Shaping a nanobody against a bacterial M4 metallopeptidase

The starting design is a nanobody of 123 residues that the modelling cannot seat with confidence on its target, a bacterial M4 family metallopeptidase.

Target sequence, possibly a single domain: FVALMPGIHCSCDNAFWNGEQMVFGDGDGEIFNRFTIAIDVVGHELTHGVTERTANLIYRGQSGALNESLSDVFGVLIKQYALRQTASEADWIIGAGLLMPDIKGVGLRSMQTPGTAYDDPALGKDPQSPTMAGYIDTQEDDGGVHYNSGIPNHAFYRAAVAIGGAAWEKTGRIWYRALIGGELAASADFATFAGLTVSVASADYGVGSSESKMVQQAWRDVGVLA

Starting nanobody: QVQLQESGGGLVQAGGSLRLSCAASGRTFSDLAMGWFRQAPGKEREFVTAIAWSGGSTNYADSVKGRFTISRDNAKNTAYLQMNSLKPEDTAVYYCAGSLFPNTTLERLYAYWGQGTQVTVSS

A model of the two together, with the target as the first chain:
Amino acid sequence: FVALMPGIHCSCDNAFWNGEQMVFGDGDGEIFNRFTIAIDVVGHELTHGVTERTANLIYRGQSGALNESLSDVFGVLIKQYALRQTASEADWIIGAGLLMPDIKGVGLRSMQTPGTAYDDPALGKDPQSPTMAGYIDTQEDDGGVHYNSGIPNHAFYRAAVAIGGAAWEKTGRIWYRALIGGELAASADFATFAGLTVSVASADYGVGSSESKMVQQAWRDVGVLA
Amino acid sequence: QVQLQESGGGLVQAGGSLRLSCAASGRTFSDLAMGWFRQAPGKEREFVTAIAWSGGSTNYADSVKGRFTISRDNAKNTAYLQMNSLKPEDTAVYYCAGSLFPNTTLERLYAYWGQGTQVTVSS
Repeated sequence: FVALMPGIHCSCDNAFWNGEQMVFGDGDGEIFNRFTIAIDVVGHELTHGVTERTANLIYRGQSGALNESLSDVFGVLIKQYALRQTASEADWIIGAGLLMPDIKGVGLRSMQTPGTAYDDPALGKDPQSPTMAGYIDTQEDDGGVHYNSGIPNHAFYRAAVAIGGAAWEKTGRIWYRALIGGELAASADFATFAGLTVSVASADYGVGSSESKMVQQAWRDVGVLA
Repeated sequence: QVQLQESGGGLVQAGGSLRLSCAASGRTFSDLAMGWFRQAPGKEREFVTAIAWSGGSTNYADSVKGRFTISRDNAKNTAYLQMNSLKPEDTAVYYCAGSLFPNTTLERLYAYWGQGTQVTVSS
């Protein structure tokens, strides 16, 4: 994770780094698959710290859903980096292996198929949607920050798979530079962030590059850009 | 990392009321479903109540329905348990717990736990 995001120093008094993996305490190691869960979940939490110190996206409505999505994006990228996976090899599941075998689900959230991470009487059904067609306009959940984060999550997934290779090398870099580059307002909506990612892709890889076109198409596929 | 700290326990007469608080440290309180569990001496810990991370869904054990109310205040990073019409059978250590799943009653899916607060109901 430090190698993935150079220039970020982790004072991880809540997570212990042993040179290969994060180490953390829990009272019962049998409830969760701690190694898999810890990497993407810790990455999710560390990214909240990065967001707060950079764009500081307001935790409400679409800017809040972007805030949540950025944490999932970099959480899953840290996991993919640790497992040495390409975009096509990855499962795109936040918290994969978290559920006991008798619980119907694969994890906390799916970026590949938002809304399908679980459906079990003990948990209920994953409320997320992959596209703006399923956008939930609500006052609950700080204006739907956890419901609607599936939309930008799915856009990242689609861009990463289309560009190919290791997702952190190009697509992750585009998103990271959009987050930290100083041009993302705290009140940004999905369309604003989408436009910025296309602009960053164009700056990094060329106007009209396949990378910029694939980022733009990913946002069109989820209904954020026209 | 989330740290949970219960407060508000104590001694109360049967029929009385008590309000427990669970203060969370960390920015992820709104990512957690919150639950209360209790353990009487010599018994296994049992589910009492839970509230979804959104605040829109609650679950109660049959033994406390109509008497206990769970709530949360995400701005204060705090969950609450209002306990009314208390009975001697409610005597236990009450634990606040947090789950990464948006809604669950299963103890094994709660990753974060407080140290517990004693509630004693005298007859």

Every structure and outcome here is computed, and none has been checked by experiment. Each variant is made from the best design so far, the incumbent, and compared with it. Mutations are always in the binder, and numbering is sequential along each chain, without an antibody scheme.

What does S54R do in CDR2? The variant is inferior by the score. Neither it nor the starting design has a reliable placement, so contacts cannot explain the difference. The starting design stays.

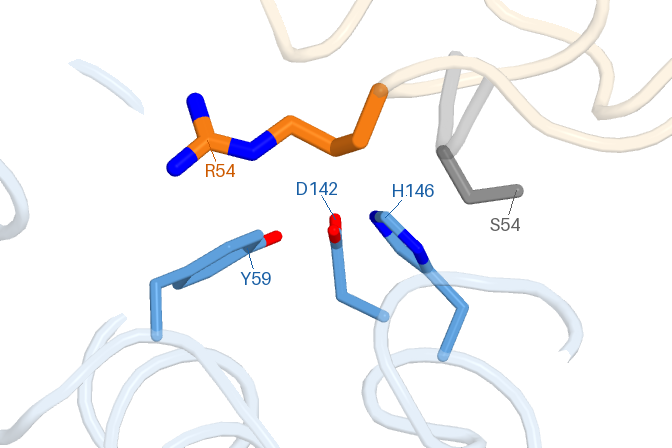
S54R near target Y59, D142 and H146, with the old binder laid onto the new pose, the old side chain gray, the new one orange and target residues blue. Each close-up shows one of several predicted models, with close polar atoms joined by dashes; some don't hold up in repeat predictions, and the text doesn't count them.

How does R27N in CDR1 fare with F101W and A111L in CDR3? The modelled interface improves, making this the incumbent. A definite pose appears, in which binder W101 lies against target loop residues L98, L99, G107, L108, Y118 and L123 and hydrogen bonds to the G107 backbone. Binder N27 only grazes target E45 and G49, and binder L111 makes no lasting contact. The tryptophan looks the likeliest contributor, although the three mutations arrive together.

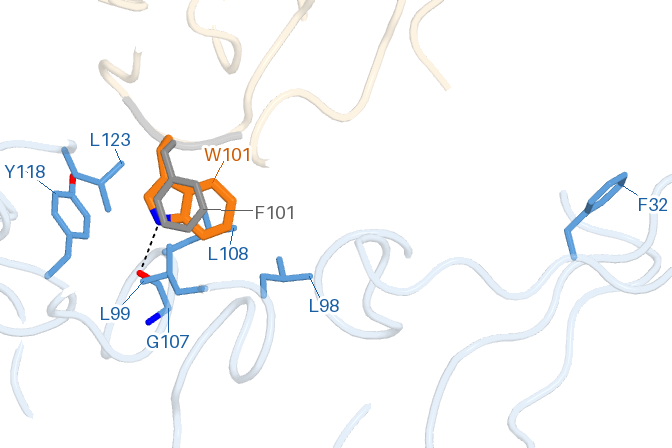
F101W among target F32, L98, L99, G107, L108, Y118 and L123.

What comes of L100V and Y112R in CDR3? The pair is predicted to destabilize the complex severely. In the incumbent, binder L100 rests on target V41 and L108, and binder Y112 hydrogen bonds to target E45; the variant has no dependable pose. Valine's shorter reach or the loss of the phenol could be responsible.

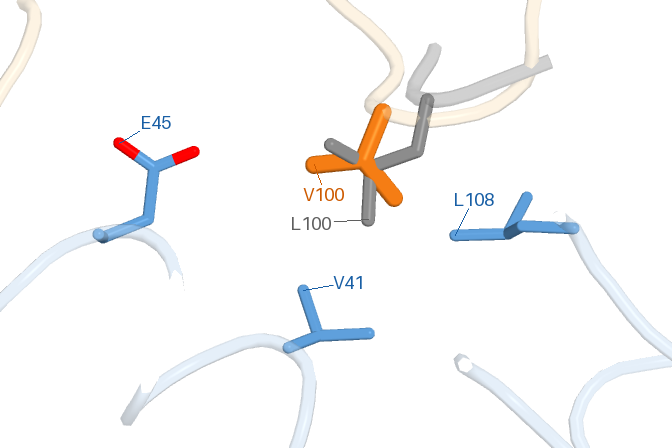
L100V beside target V41, E45 and L108.

What is the effect of W101I alone? The modelled interface deteriorates sharply. The pose becomes uncertain without the CDR3 tryptophan's broad packing and its bond to target G107. Isoleucine is also hydrophobic but is smaller and has no side-chain donor, which suggests that this patch needs more than nonpolar character.

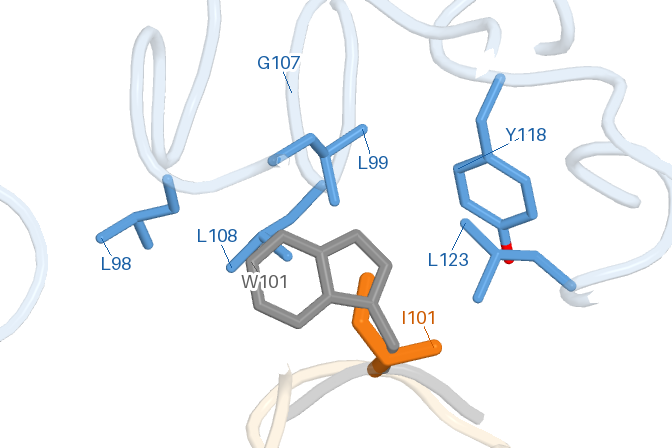
W101I with target L98, L99, G107, L108, Y118 and L123.

And P102L with L109K, also in CDR3? This variant is far inferior by the score. Binder P102 touches target Y118 and binder L109 touches target L99 in the incumbent, whereas the variant cannot be placed reliably. A charge beside a target leucine may be costly, but replacing proline also changes the loop's flexibility.

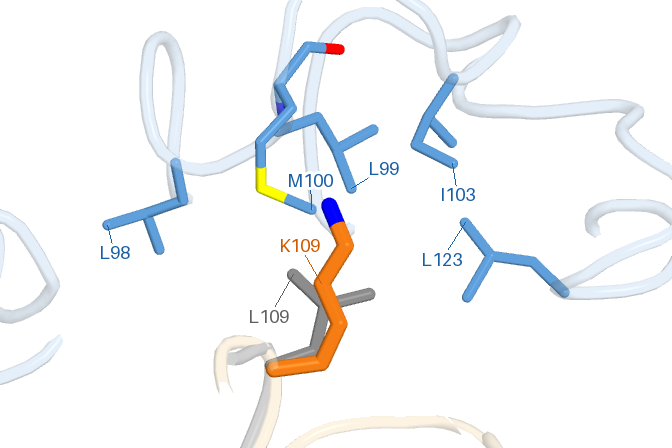
L109K near target L98, L99, M100, I103 and L123, with the variant laid onto the earlier pose.

Where does T28I in CDR1 lead? It is predicted to stabilize the complex and is carried forward. Threonine sits against target H48, while isoleucine lies against E45 on the same helix. Elsewhere, binder W53 gains contact with target D141, and binder L111 with target L98. The benefit may therefore come partly from a small resettling of the whole interface.

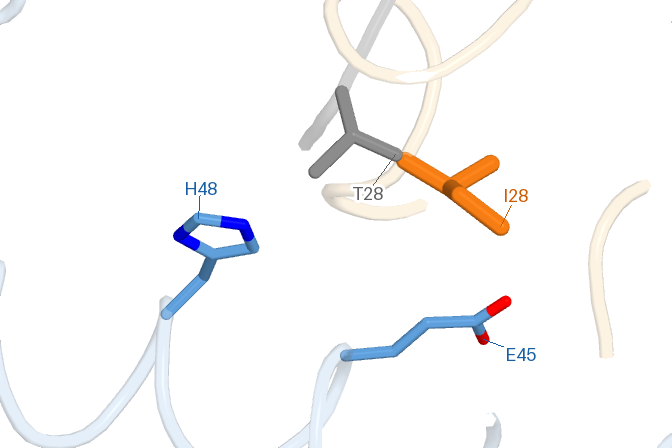
T28I next to target E45 and H48.

What happens when I28Y and D31F in CDR1 join W101I in CDR3? The modelled interface deteriorates greatly. No trustworthy pose remains. Besides changing the residue against target E45, the variant removes binder D31, which hydrogen bonds to target H44, H48, Y59 and H146 despite the like charge of nearby E68. Phenylalanine cannot supply those bonds, but W101I has already undone a pose by itself, so the cost of the CDR1 mutations is unknown.

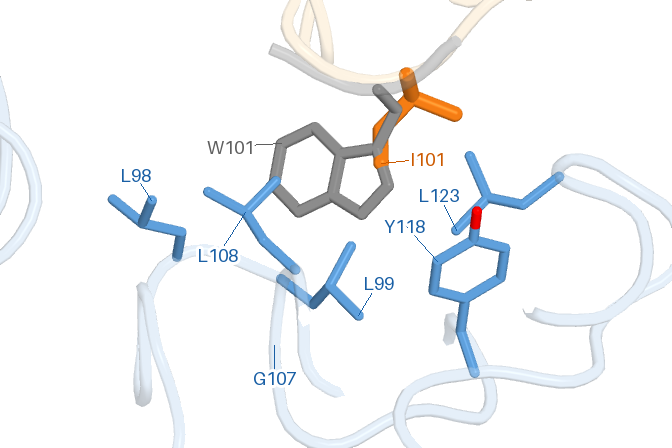
W101I near target L98, L99, G107, L108, Y118 and L123, with the variant laid onto the earlier pose.

How do S30K in CDR1 and S54R in CDR2 perform together? The variant is far superior by the score and becomes the incumbent. Binder K30 keeps the serine's contact with target Y59 and adds H48. Where the serine at binder position 54 touches only target D141, arginine reaches Y59, D141 and D142, forming a salt bridge with D142. Binder W53 gains target Y147, while binder D31 loses its bond to Y59.

A long, positive side chain plausibly suits this acidic loop. Yet S54R alone is unfavorable in the starting design, so it may need an established pose, or S30K may supply much of the gain.

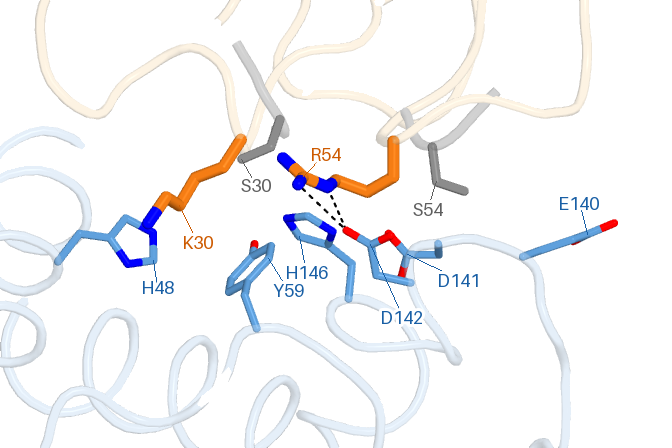
S54R and S30K with target H48, Y59, E140, D141, D142 and H146.

What about D31K in CDR1 with W101L in CDR3? They are predicted to destabilize the complex heavily. The binder has no settled position. Lysine removes the aspartate's repulsion with target E45 and E68, but cannot accept hydrogen bonds from H44, H48 and H146, and leucine lacks the tryptophan's breadth and its bond to target G107. Either loss might be enough.

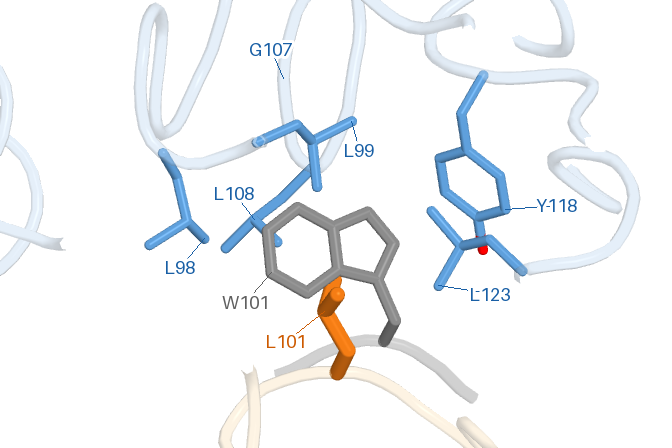
W101L facing target L98, L99, G107, L108, Y118 and L123.

What does P102R change in CDR3? The modelled interface improves, and the mutation is kept. In place of proline's contact with target Y118, arginine forms a salt bridge with target E140 and both packs against and hydrogen bonds to Y147. Binder D31 also regains its bond to target Y59 and touches E45. Arginine's length and charge seem well matched to a glutamate beside a tyrosine ring.

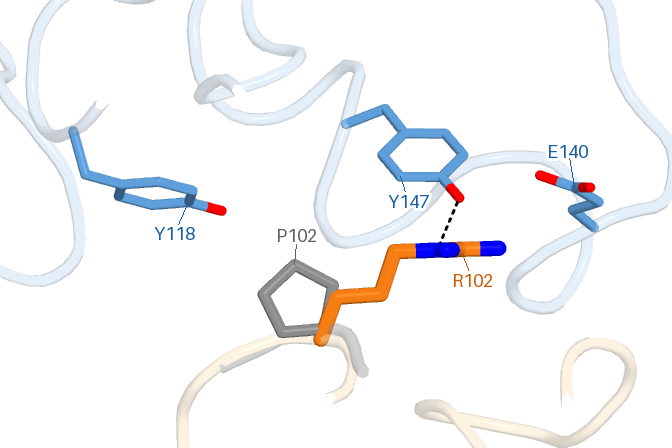
P102R with target Y118, E140 and Y147.

How does the CDR3 pair R102Q and L106F compare? It is inferior by the score. Glutamine preserves both interactions with target Y147 but loses the salt bridge to E140. Binder position 106 shifts from target A122 to I103, and binder T104 gains a hydrogen bond to the A122 backbone. The missing charge is a plausible cause, though the phenylalanine may contribute.

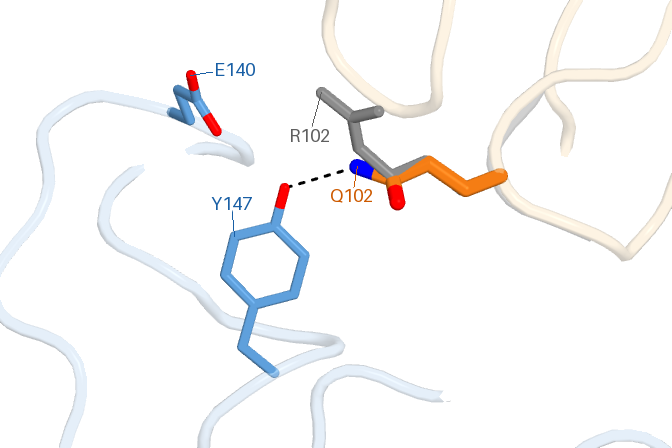
R102Q beside target E140 and Y147.

What follows from W53N in CDR2 and L111D in CDR3? The modelled interface deteriorates drastically. In the incumbent, binder W53 leans on target H146 and Y147, and binder L111 on target L98; the variant's placement is unresolved. Both mutations put a small polar group where a hydrophobic one packs, and their effects cannot be separated.

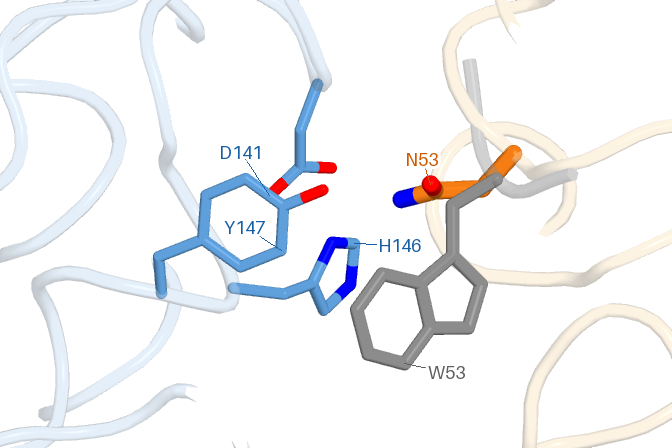
W53N near target D141, H146 and Y147, with the variant laid onto the earlier pose.

How does CDR3 respond to L100H, L109K and Y110K? The variant is far inferior by the score. It has no credible pose to replace one in which binder L100 meets target V41 and L108 and binder L109 meets target M100 and L123. Binder Y110 has no persistent target contact to lose. Polar groups probably suit these nonpolar surfaces poorly; L109K features in both this setback and an earlier one, though never alone.

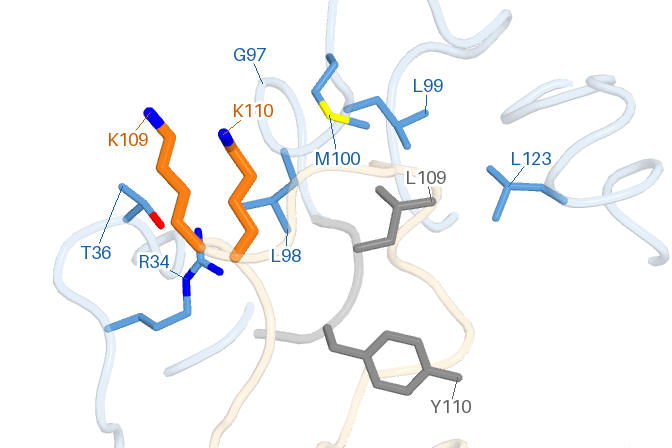
L109K and Y110K near target R34, L98, L99, M100 and L123, with the variant laid onto the earlier pose.

What do L100N and R108Y do in the same loop? A large destabilization of the complex is predicted. The pose is again uncertain. Asparagine replaces the leucine against target V41 and L108, and tyrosine replaces an arginine that lies on target M100 and forms a salt bridge with target D102. Giving up either the nonpolar fit or the charge pair could account for the result.

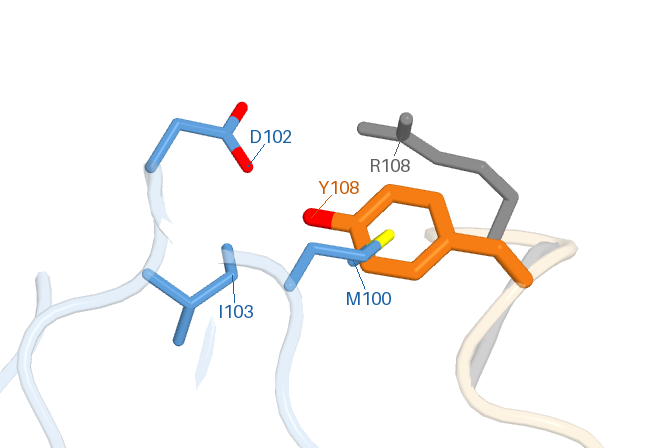
R108Y near target M100, D102 and I103, with the variant laid onto the earlier pose.

And the CDR3 neighbors W101S and R102N? The modelled interface deteriorates steeply. The binder can no longer be positioned with confidence. Serine offers almost none of the tryptophan's surface to the target's leucine-rich patch, and asparagine lacks arginine's charge for target E140 and its reach toward Y147. Two likely anchors go at once.

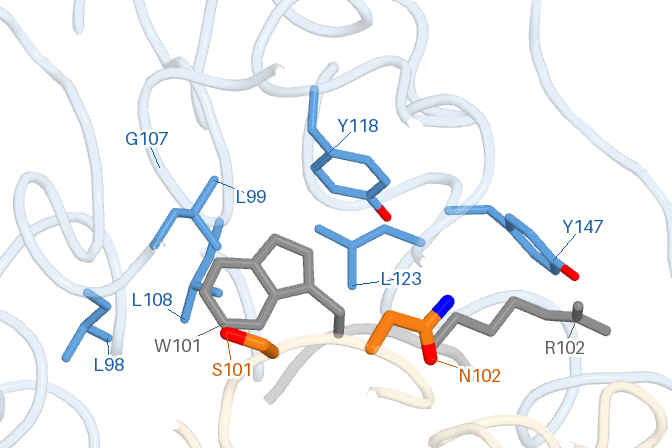
W101S and R102N with target L98, L99, G107, L108, Y118, L123 and Y147.

Where does I28D in CDR1 stand when combined with R102Q and L106V in CDR3? The variant is inferior by the score. Binder D28 still touches target E45 but now brings a like charge to it, and binder D31 loses its packing there. Binder Q102 again holds target Y147 without the E140 salt bridge. Binder V106 stays on target A122, whose backbone gains a bond from binder T104. Poorer charge matching is the likely explanation.

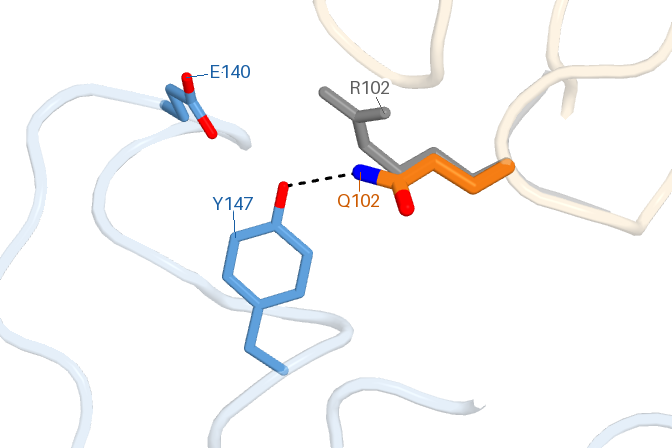
R102Q alongside target E140 and Y147.

What does W101M do by itself in CDR3? It is predicted to destabilize the complex, so the incumbent stays. The pose survives, with methionine against target L99, L108, Y118 and L123, but contact with L98 and G107 goes, along with the backbone hydrogen bond. A flexible nonpolar chain apparently replaces only part of what the tryptophan ring provides.

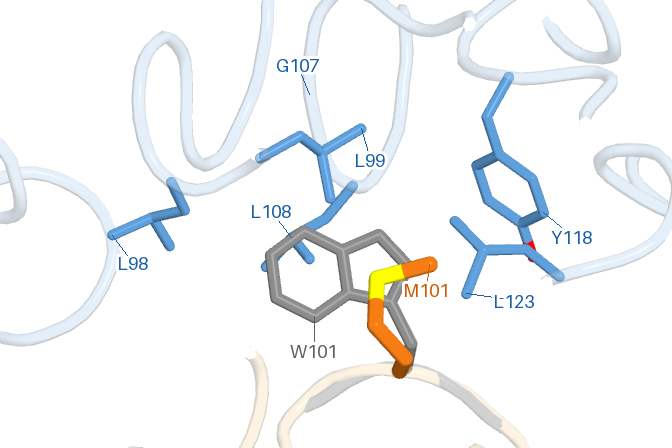
W101M among target L98, L99, G107, L108, Y118 and L123.

Which design is best overall? It carries R27N, T28I, S30K, S54R, F101W, P102R and A111L, is far superior to the start by the score, and has a confidently predicted interface.

Final nanobody: QVQLQESGGGLVQAGGSLRLSCAASGNIFKDLAMGWFRQAPGKEREFVTAIAWRGGSTNYADSVKGRFTISRDNAKNTAYLQMNSLKPEDTAVYYCAGSLWRNTTLERLYLYWGQGTQVTVSS

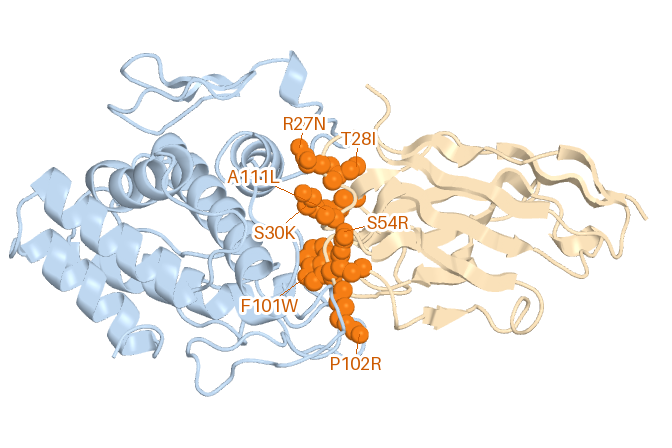
The final complex, with the target pale blue, the binder pale orange and side chains that differ from the start as orange spheres.

What does this target want from a binder? The predictions most clearly favor tryptophan at binder position 101, covering target L98, L99, L108, Y118 and L123 and bonding to the G107 backbone. They also favor arginines at binder positions 54, 102 and 108, paired with target D142, E140 and D102 respectively, although only the one at 102 shows a gain on its own.

Along the target helix bearing H44, E45 and H48, the preferred design has isoleucine at binder position 28, lysine at 30 and a hydrogen-bond-accepting aspartate at 31. Binder W53 covers target H146 and Y147, while leucines at binder positions 100, 109 and 111 meet nonpolar surfaces. Apart from T28I, the support for these comes from contacts and combined mutations, so it is less certain.

The predictions argue against a smaller side chain at binder position 101 and, more tentatively, against polar or charged replacements for those leucines and W53, an acid at 28 beside target E45, and neutral residues in place of the salt-bridging arginines.